The starting design was a nanobody of 117 residues, set against a peptidase A2 domain-containing protein from Clostridium. Every structure and outcome described here came from computation, and no binding was measured.

Target sequence: MSINLSLRDGIPFITAEFINDNNKIFTKNILIDTGAGSSILSSNIAIEIGLTPGPNDVINRVRGVGGYEFVYQKSIDKIKISDTEVCDFTIEVGDMDYGFDIDGILGTDFLRASKAIIDMNKLMIRFKNNVSEDVE

Starting nanobody: EVQLVESGGGLVQPGGSLRLSCVGSGRITDRTSMGWYRQAPGQEPEFLARIMSSGVTIYADSVKGRFTISRDLAKSTVYLQMDYLKPEDTAVYYCNADSRRLGFDAWGQGTQVTVSS

With each chain numbered sequentially, the nanobody's CDR2 lay across the target's Ser43, Asn44, Pro53, Phe70, Tyr72, Gly94 and Asp95, while framework Phe47 also rested on Phe70. Arg31 of CDR1 and Arg101 of CDR3 formed salt bridges with target Asp97, and CDR3 Arg100 paired with target Glu69.

## Round 1: Ser54Asn

Ser54Asn, in CDR2, was favored by the calculation. The serine had hydrogen-bonded to Ser43 on a target helix, and asparagine bonded to both Ser43 and Asn44, probably because its longer amide offers a donor and an acceptor. Elsewhere, binder Lys64 and Arg100 gained contacts with target Pro55 and Gly67, while binder Val56 left target Tyr72. This became the baseline.

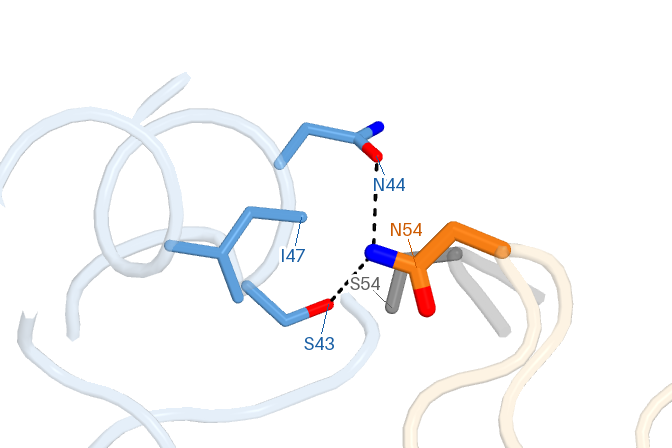
Ser54Asn beside target Ser43, Asn44 and Ile47, with the old side chain gray, the new one orange and the target's residues blue. Each close-up shows one of several predicted models, with close polar atoms joined by dashes; some don't hold up in repeat predictions, and the text doesn't count them.

## Round 2: Ile58Val

With Ile58Val in CDR2, predicted affinity fell sharply. Isoleucine had fitted against target Pro53, Ile59, Phe70 and Tyr72, and the variant could not be placed reliably. Valine is only one carbon smaller, which suggested that this hydrophobic patch needed close filling.

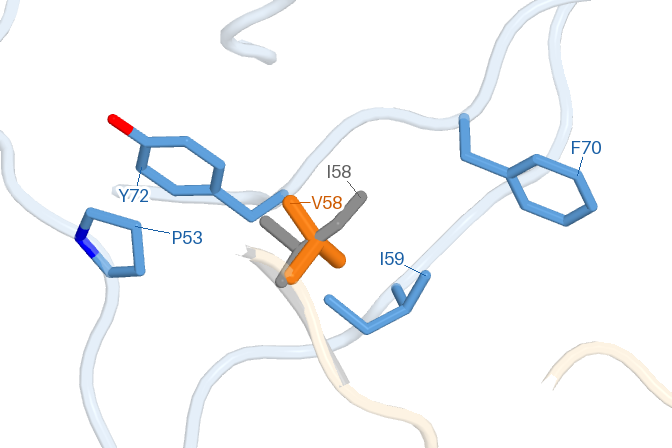
Ile58Val, overlaid on the earlier pose, with target Pro53, Ile59, Phe70 and Tyr72.

## Round 3: Ser33Glu and Arg101Leu

Ser33Glu in CDR1 and Arg101Leu in CDR3 together scored far below the baseline. Ser33 had grazed target Asp95, and Arg101 had paired with Asp97 and leaned on Gly99. No dependable complex emerged. Adding an acid and removing a base could each be costly beside these aspartates, but their effects were not separated.

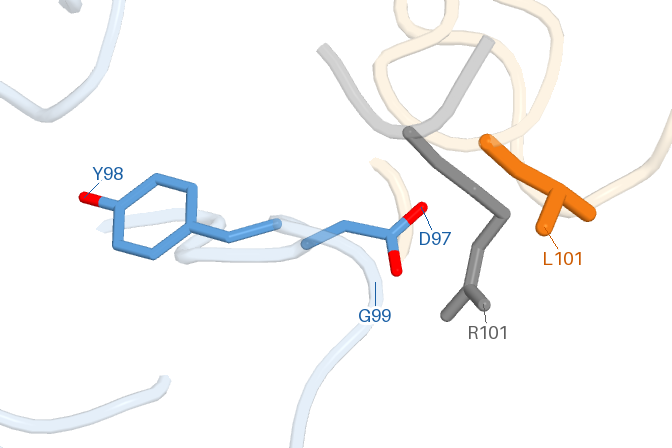
Arg101Leu, overlaid on the earlier pose, with target Asp97, Tyr98 and Gly99.

## Round 4: Met52Leu

The calculation strongly disfavored Met52Leu in CDR2. Methionine had lain over target Tyr72, Gly94 and Asp95, whereas the variant's position was uncertain. Leucine is similarly hydrophobic, but its shorter, branched shape may have covered this surface poorly.

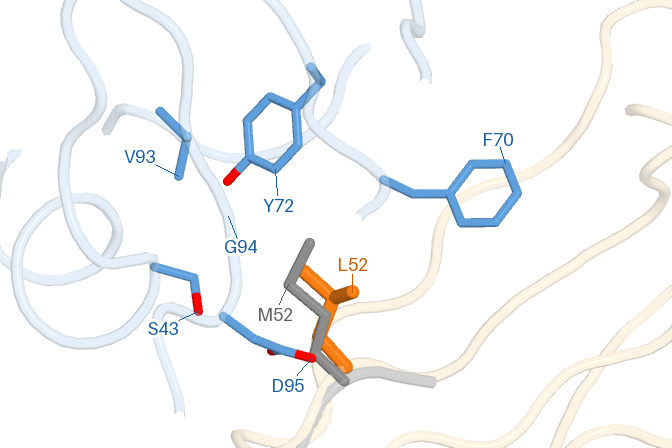
Met52Leu near target Tyr72, Gly94 and Asp95.

## Round 5: Asn54Leu

Asn54Leu lowered predicted affinity greatly and left no trustworthy model of the complex. Leucine is about the size of asparagine, but its side chain cannot hydrogen-bond to target Ser43 or Asn44. Polarity therefore seemed to matter at this helix.

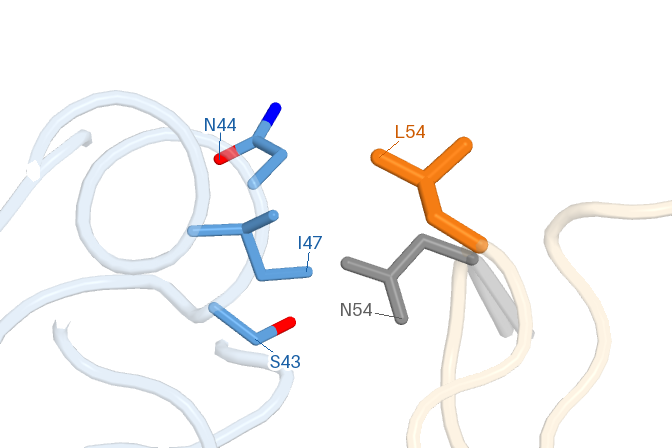
Asn54Leu facing target Ser43, Asn44 and Ile47.

## Round 6: Met52Lys

Met52Lys scored far below the baseline, with no clear binding mode. Lysine has methionine's flexibility and could in principle pair with target Asp95. However, holding a charge against Tyr72 and Gly94 probably cost too much in lost hydration.

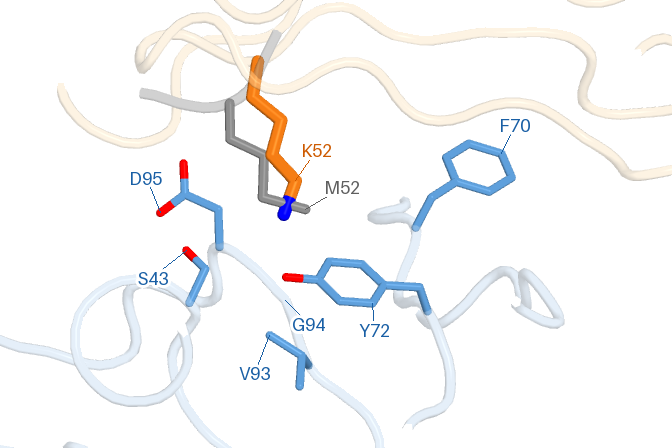
Met52Lys near target Tyr72, Gly94 and Asp95.

## Round 7: Arg100Pro

Predicted affinity dropped steeply with Arg100Pro in CDR3. Arginine had hydrogen-bonded to the target backbone at Val65, Gly67 and Tyr68, touched Tyr98 and paired with Glu69. Proline has neither that reach nor a hydrogen-bond donor, and it constrains the loop, any of which might explain the unresolved pose.

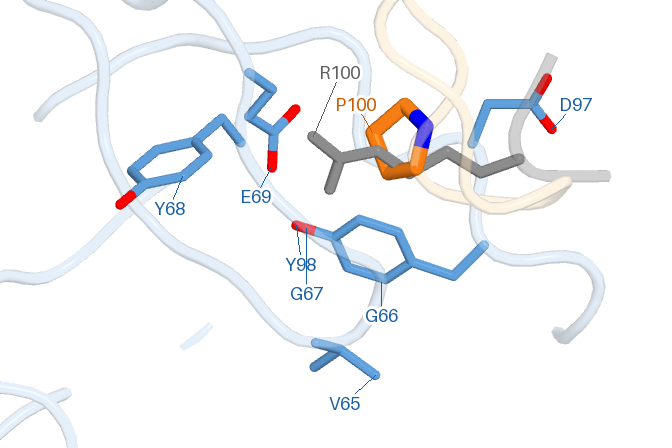
Arg100Pro with the target's Val65 to Glu69 stretch and Tyr98.

## Round 8: Ser33Tyr

Ser33Tyr was heavily disfavored by the calculation, and the nanobody found no convincing placement. The serine's faint contact with target Asp95 did not explain so large a loss. There may simply have been no room for a ring.

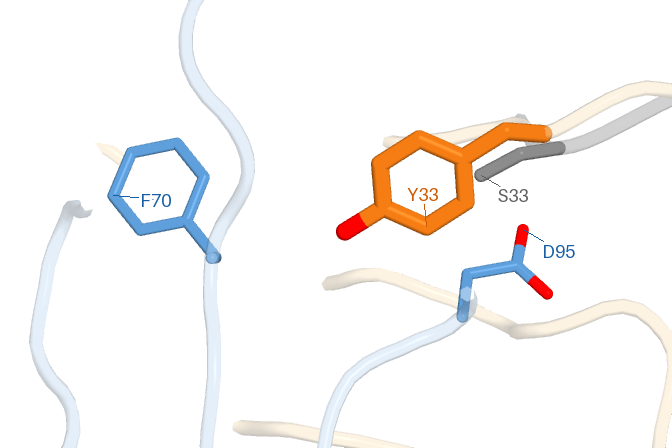
Ser33Tyr, overlaid on the earlier pose, with target Phe70 and Asp95.

## Round 9: Met52Arg

Met52Arg also brought a large fall in predicted affinity. Methionine's contacts with target Tyr72, Gly94 and Asp95 gave way to an uncertain arrangement. As with lysine, the nearby aspartate apparently could not compensate for a charge at this packing position.

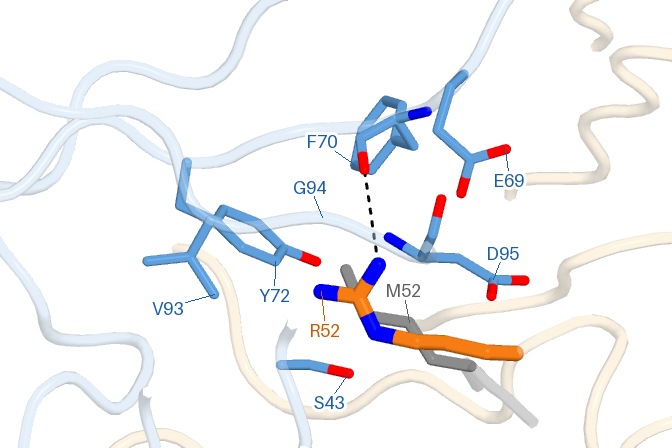
Met52Arg near target Phe70, Tyr72, Gly94 and Asp95.

## Round 10: Ser53Arg and Thr57Val

The CDR2 pair Ser53Arg and Thr57Val scored far below the baseline and could not be positioned with confidence. Ser53 had hydrogen-bonded to target Asp95 through both backbone and side chain, and had touched Asp97. Thr57 had only brushed target Pro53. Crowding by arginine was a plausible cause, although neither substitution was tested alone.

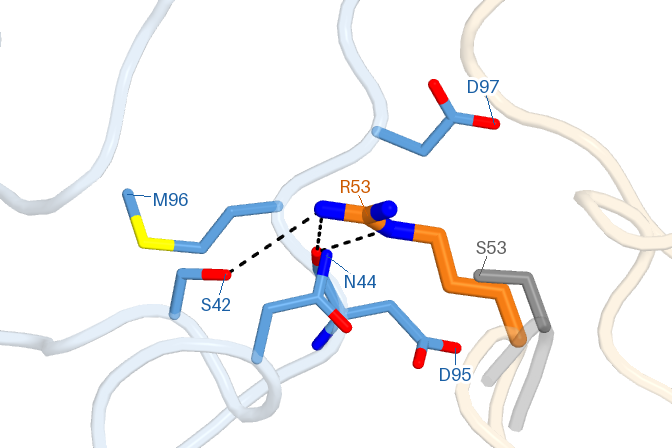
Ser53Arg near target Asn44, Asp95 and Asp97.

## Round 11: Val56Arg

Val56Arg, in CDR2, sent predicted affinity far down. Valine had made a nonpolar contact with target Pro53, and the variant gave no reliable pose. A long, charged side chain was probably a poor match for the proline ring.

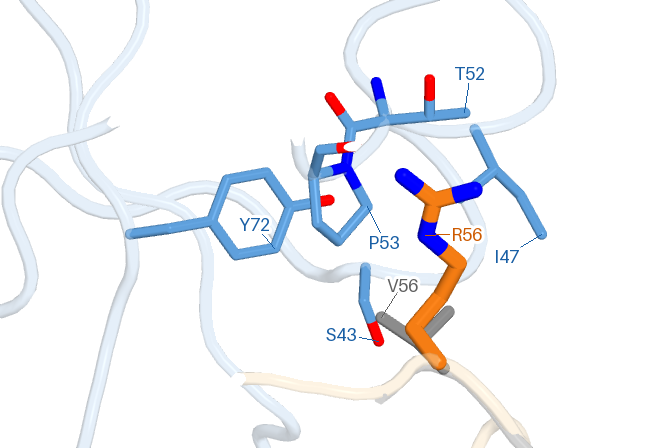
Val56Arg, overlaid on the earlier pose, with target Ile47, Pro53 and Tyr72.

## Round 12: Asn54Leu and Tyr59Trp

Combining Asn54Leu with Tyr59Trp in CDR2 was strongly disfavored by the calculation, and the complex was poorly defined. The amide that bonded to target Ser43 and Asn44 was again removed, while binder Tyr59 had only skimmed target Ile59. Since Asn54Leu alone had caused a large fall, little could be inferred about tryptophan.

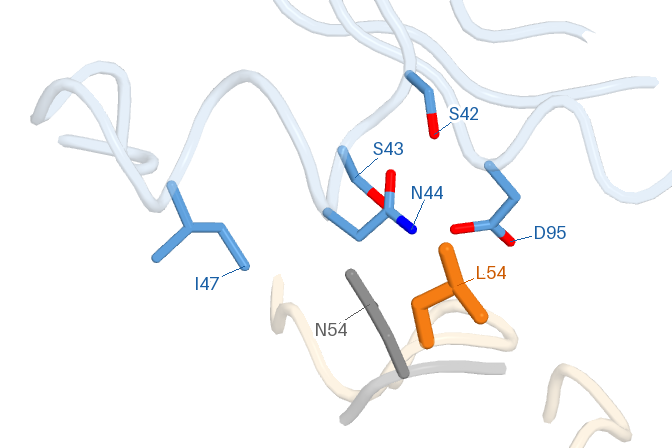
Asn54Leu with target Ser43, Asn44, Ile47 and Asp95.

## Round 13: Arg100Lys

Predicted affinity rose with Arg100Lys. Lysine gave up the salt bridge to target Glu69 and kept only the Tyr68 backbone hydrogen bond, while lying against Gly66, Gly67 and Tyr98. Next door, binder Arg101 gained packing and a backbone-to-backbone hydrogen bond with target Asp97. The slimmer side chain may have let CDR3 settle more closely, and the substitution joined the baseline.

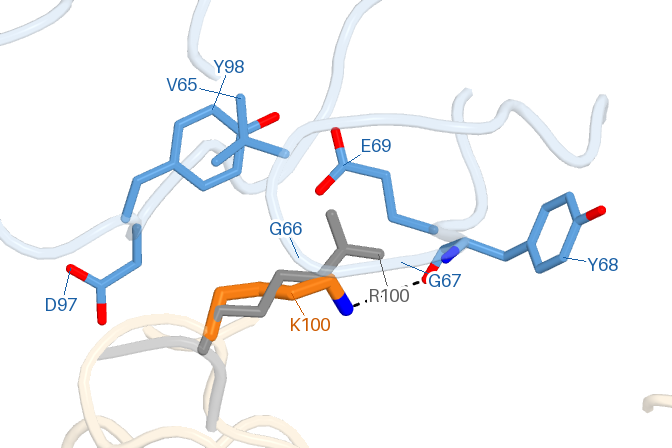
Arg100Lys with target Gly66, Gly67, Tyr68, Glu69 and Tyr98.

## Round 14: Arg101Gly

Arg101Gly scored below the new baseline. Glycine kept the backbone bond to target Asp97 but lost the salt bridge and the packing on Asp97 and Gly99, which likely accounted for the decline. Among other shifts, binder Lys100 paired with target Glu69, but binder Asp98 also came near that like charge.

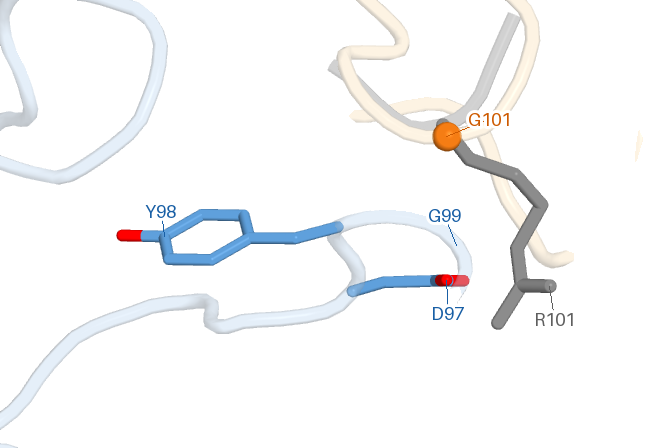
Arg101Gly beside target Asp97, Tyr98 and Gly99.

## Round 15: Ile58Phe

Ile58Phe cut predicted affinity sharply, leaving the nanobody's placement in doubt. Although target Phe70 and Tyr72 might seem to invite an aromatic partner, the space they formed with Pro53 and Ile59 apparently did not suit a ring. Both a smaller and a larger hydrophobic residue had now fared much worse than isoleucine.

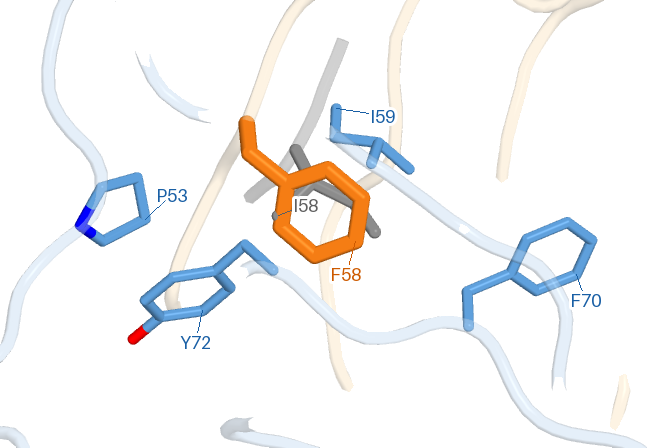
Ile58Phe among target Pro53, Ile59, Phe70 and Tyr72.

## Round 16: Met52Phe and Val56Ile

Met52Phe and Val56Ile together scored above the baseline. Phenylalanine kept methionine's contacts with target Tyr72, Gly94 and Asp95 and added Ser43, while isoleucine kept Pro53 and reached target Ile47. Binder Asn54 lost its packing on target Asn44 but retained its hydrogen bonds. Fuller nonpolar coverage probably helped, though neither substitution could be credited alone. Both were carried forward.

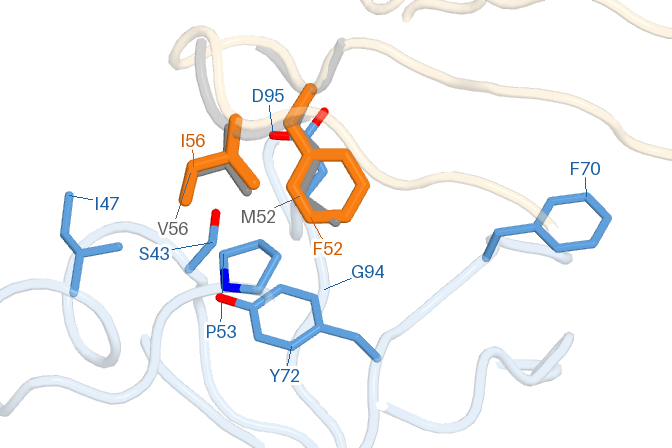
Met52Phe and Val56Ile with target Ser43, Ile47, Pro53, Tyr72, Gly94 and Asp95.

## Round 17: Phe52Leu

Under Phe52Leu, predicted affinity fell a long way. Leucine touched only target Asp95, losing Ser43, Tyr72 and Gly94, although binder Asn54 regained its packing on Asn44. This agreed with the earlier leucine result and suggested that position 52 needed reach as well as hydrophobicity.

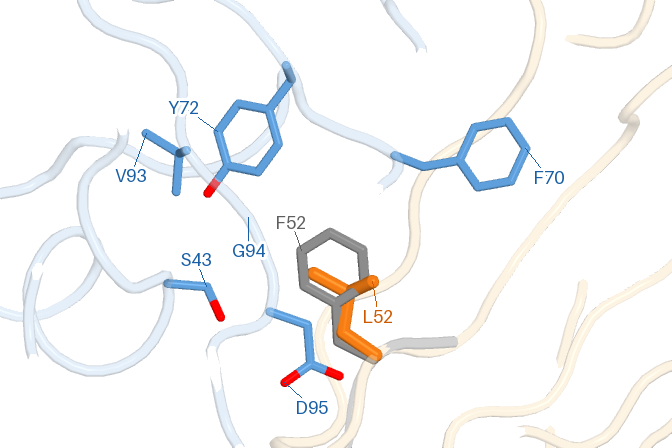
Phe52Leu near target Ser43, Tyr72, Gly94 and Asp95.

## Round 18: Arg101Ile

The calculation disfavored Arg101Ile. Isoleucine still rested on target Asp97 and Gly99 but made neither the salt bridge nor the backbone bond, and binder Lys100 slipped off target Gly67. Together with the glycine result, this pointed to the value of arginine's charge.

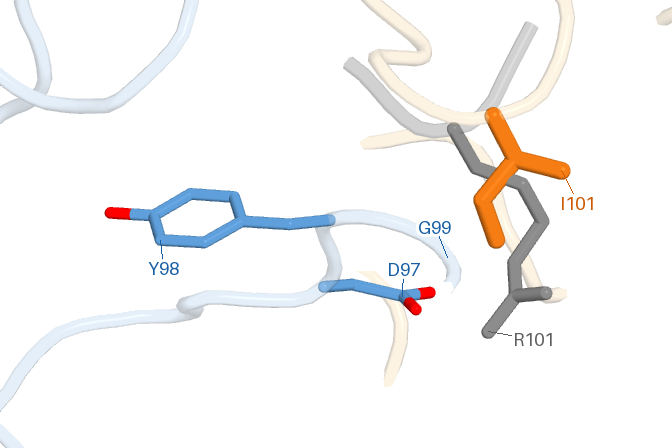
Arg101Ile beside target Asp97, Tyr98 and Gly99.

## The resulting design

The best design was that of round 16, carrying Met52Phe, Ser54Asn, Val56Ile and Arg100Lys. It scored far above the starting nanobody, and its interface was predicted with confidence.

Final nanobody: EVQLVESGGGLVQPGGSLRLSCVGSGRITDRTSMGWYRQAPGQEPEFLARIFSNGITIYADSVKGRFTISRDLAKSTVYLQMDYLKPEDTAVYYCNADSKRLGFDAWGQGTQVTVSS

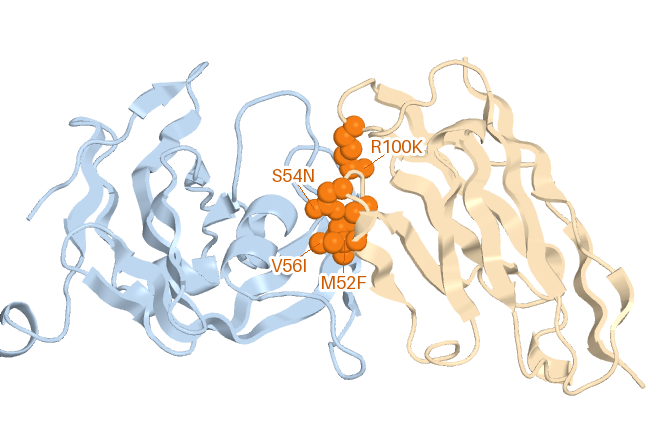
The final complex, with the target pale blue, the binder pale orange and the side chains that differ from the start as orange spheres.

The predictions favor a closely fitted, nonpolar CDR2 core. This means phenylalanine or methionine at binder position 52 over target Tyr72 and Gly94, isoleucine or valine at 56 against Pro53, and isoleucine at 58 against Pro53, Ile59, Phe70 and Tyr72. Framework Tyr37 and Phe47 also cover target Phe70, though neither was varied.

Around that core, they favor polar partners: Asn54 for target Ser43 and Asn44, Lys100 along the Gly66 to Tyr68 backbone, and Arg101 for Asp97. Binder Ser53 bonds to target Asp95 and Arg31 adds a second salt bridge to Asp97, but their contributions were not isolated.

The calculations argue against positive charge at 52 or 56, leucine at 52 or 54, a smaller or larger residue at 58, a bulky ring at 33, proline at 100 and an uncharged residue at 101.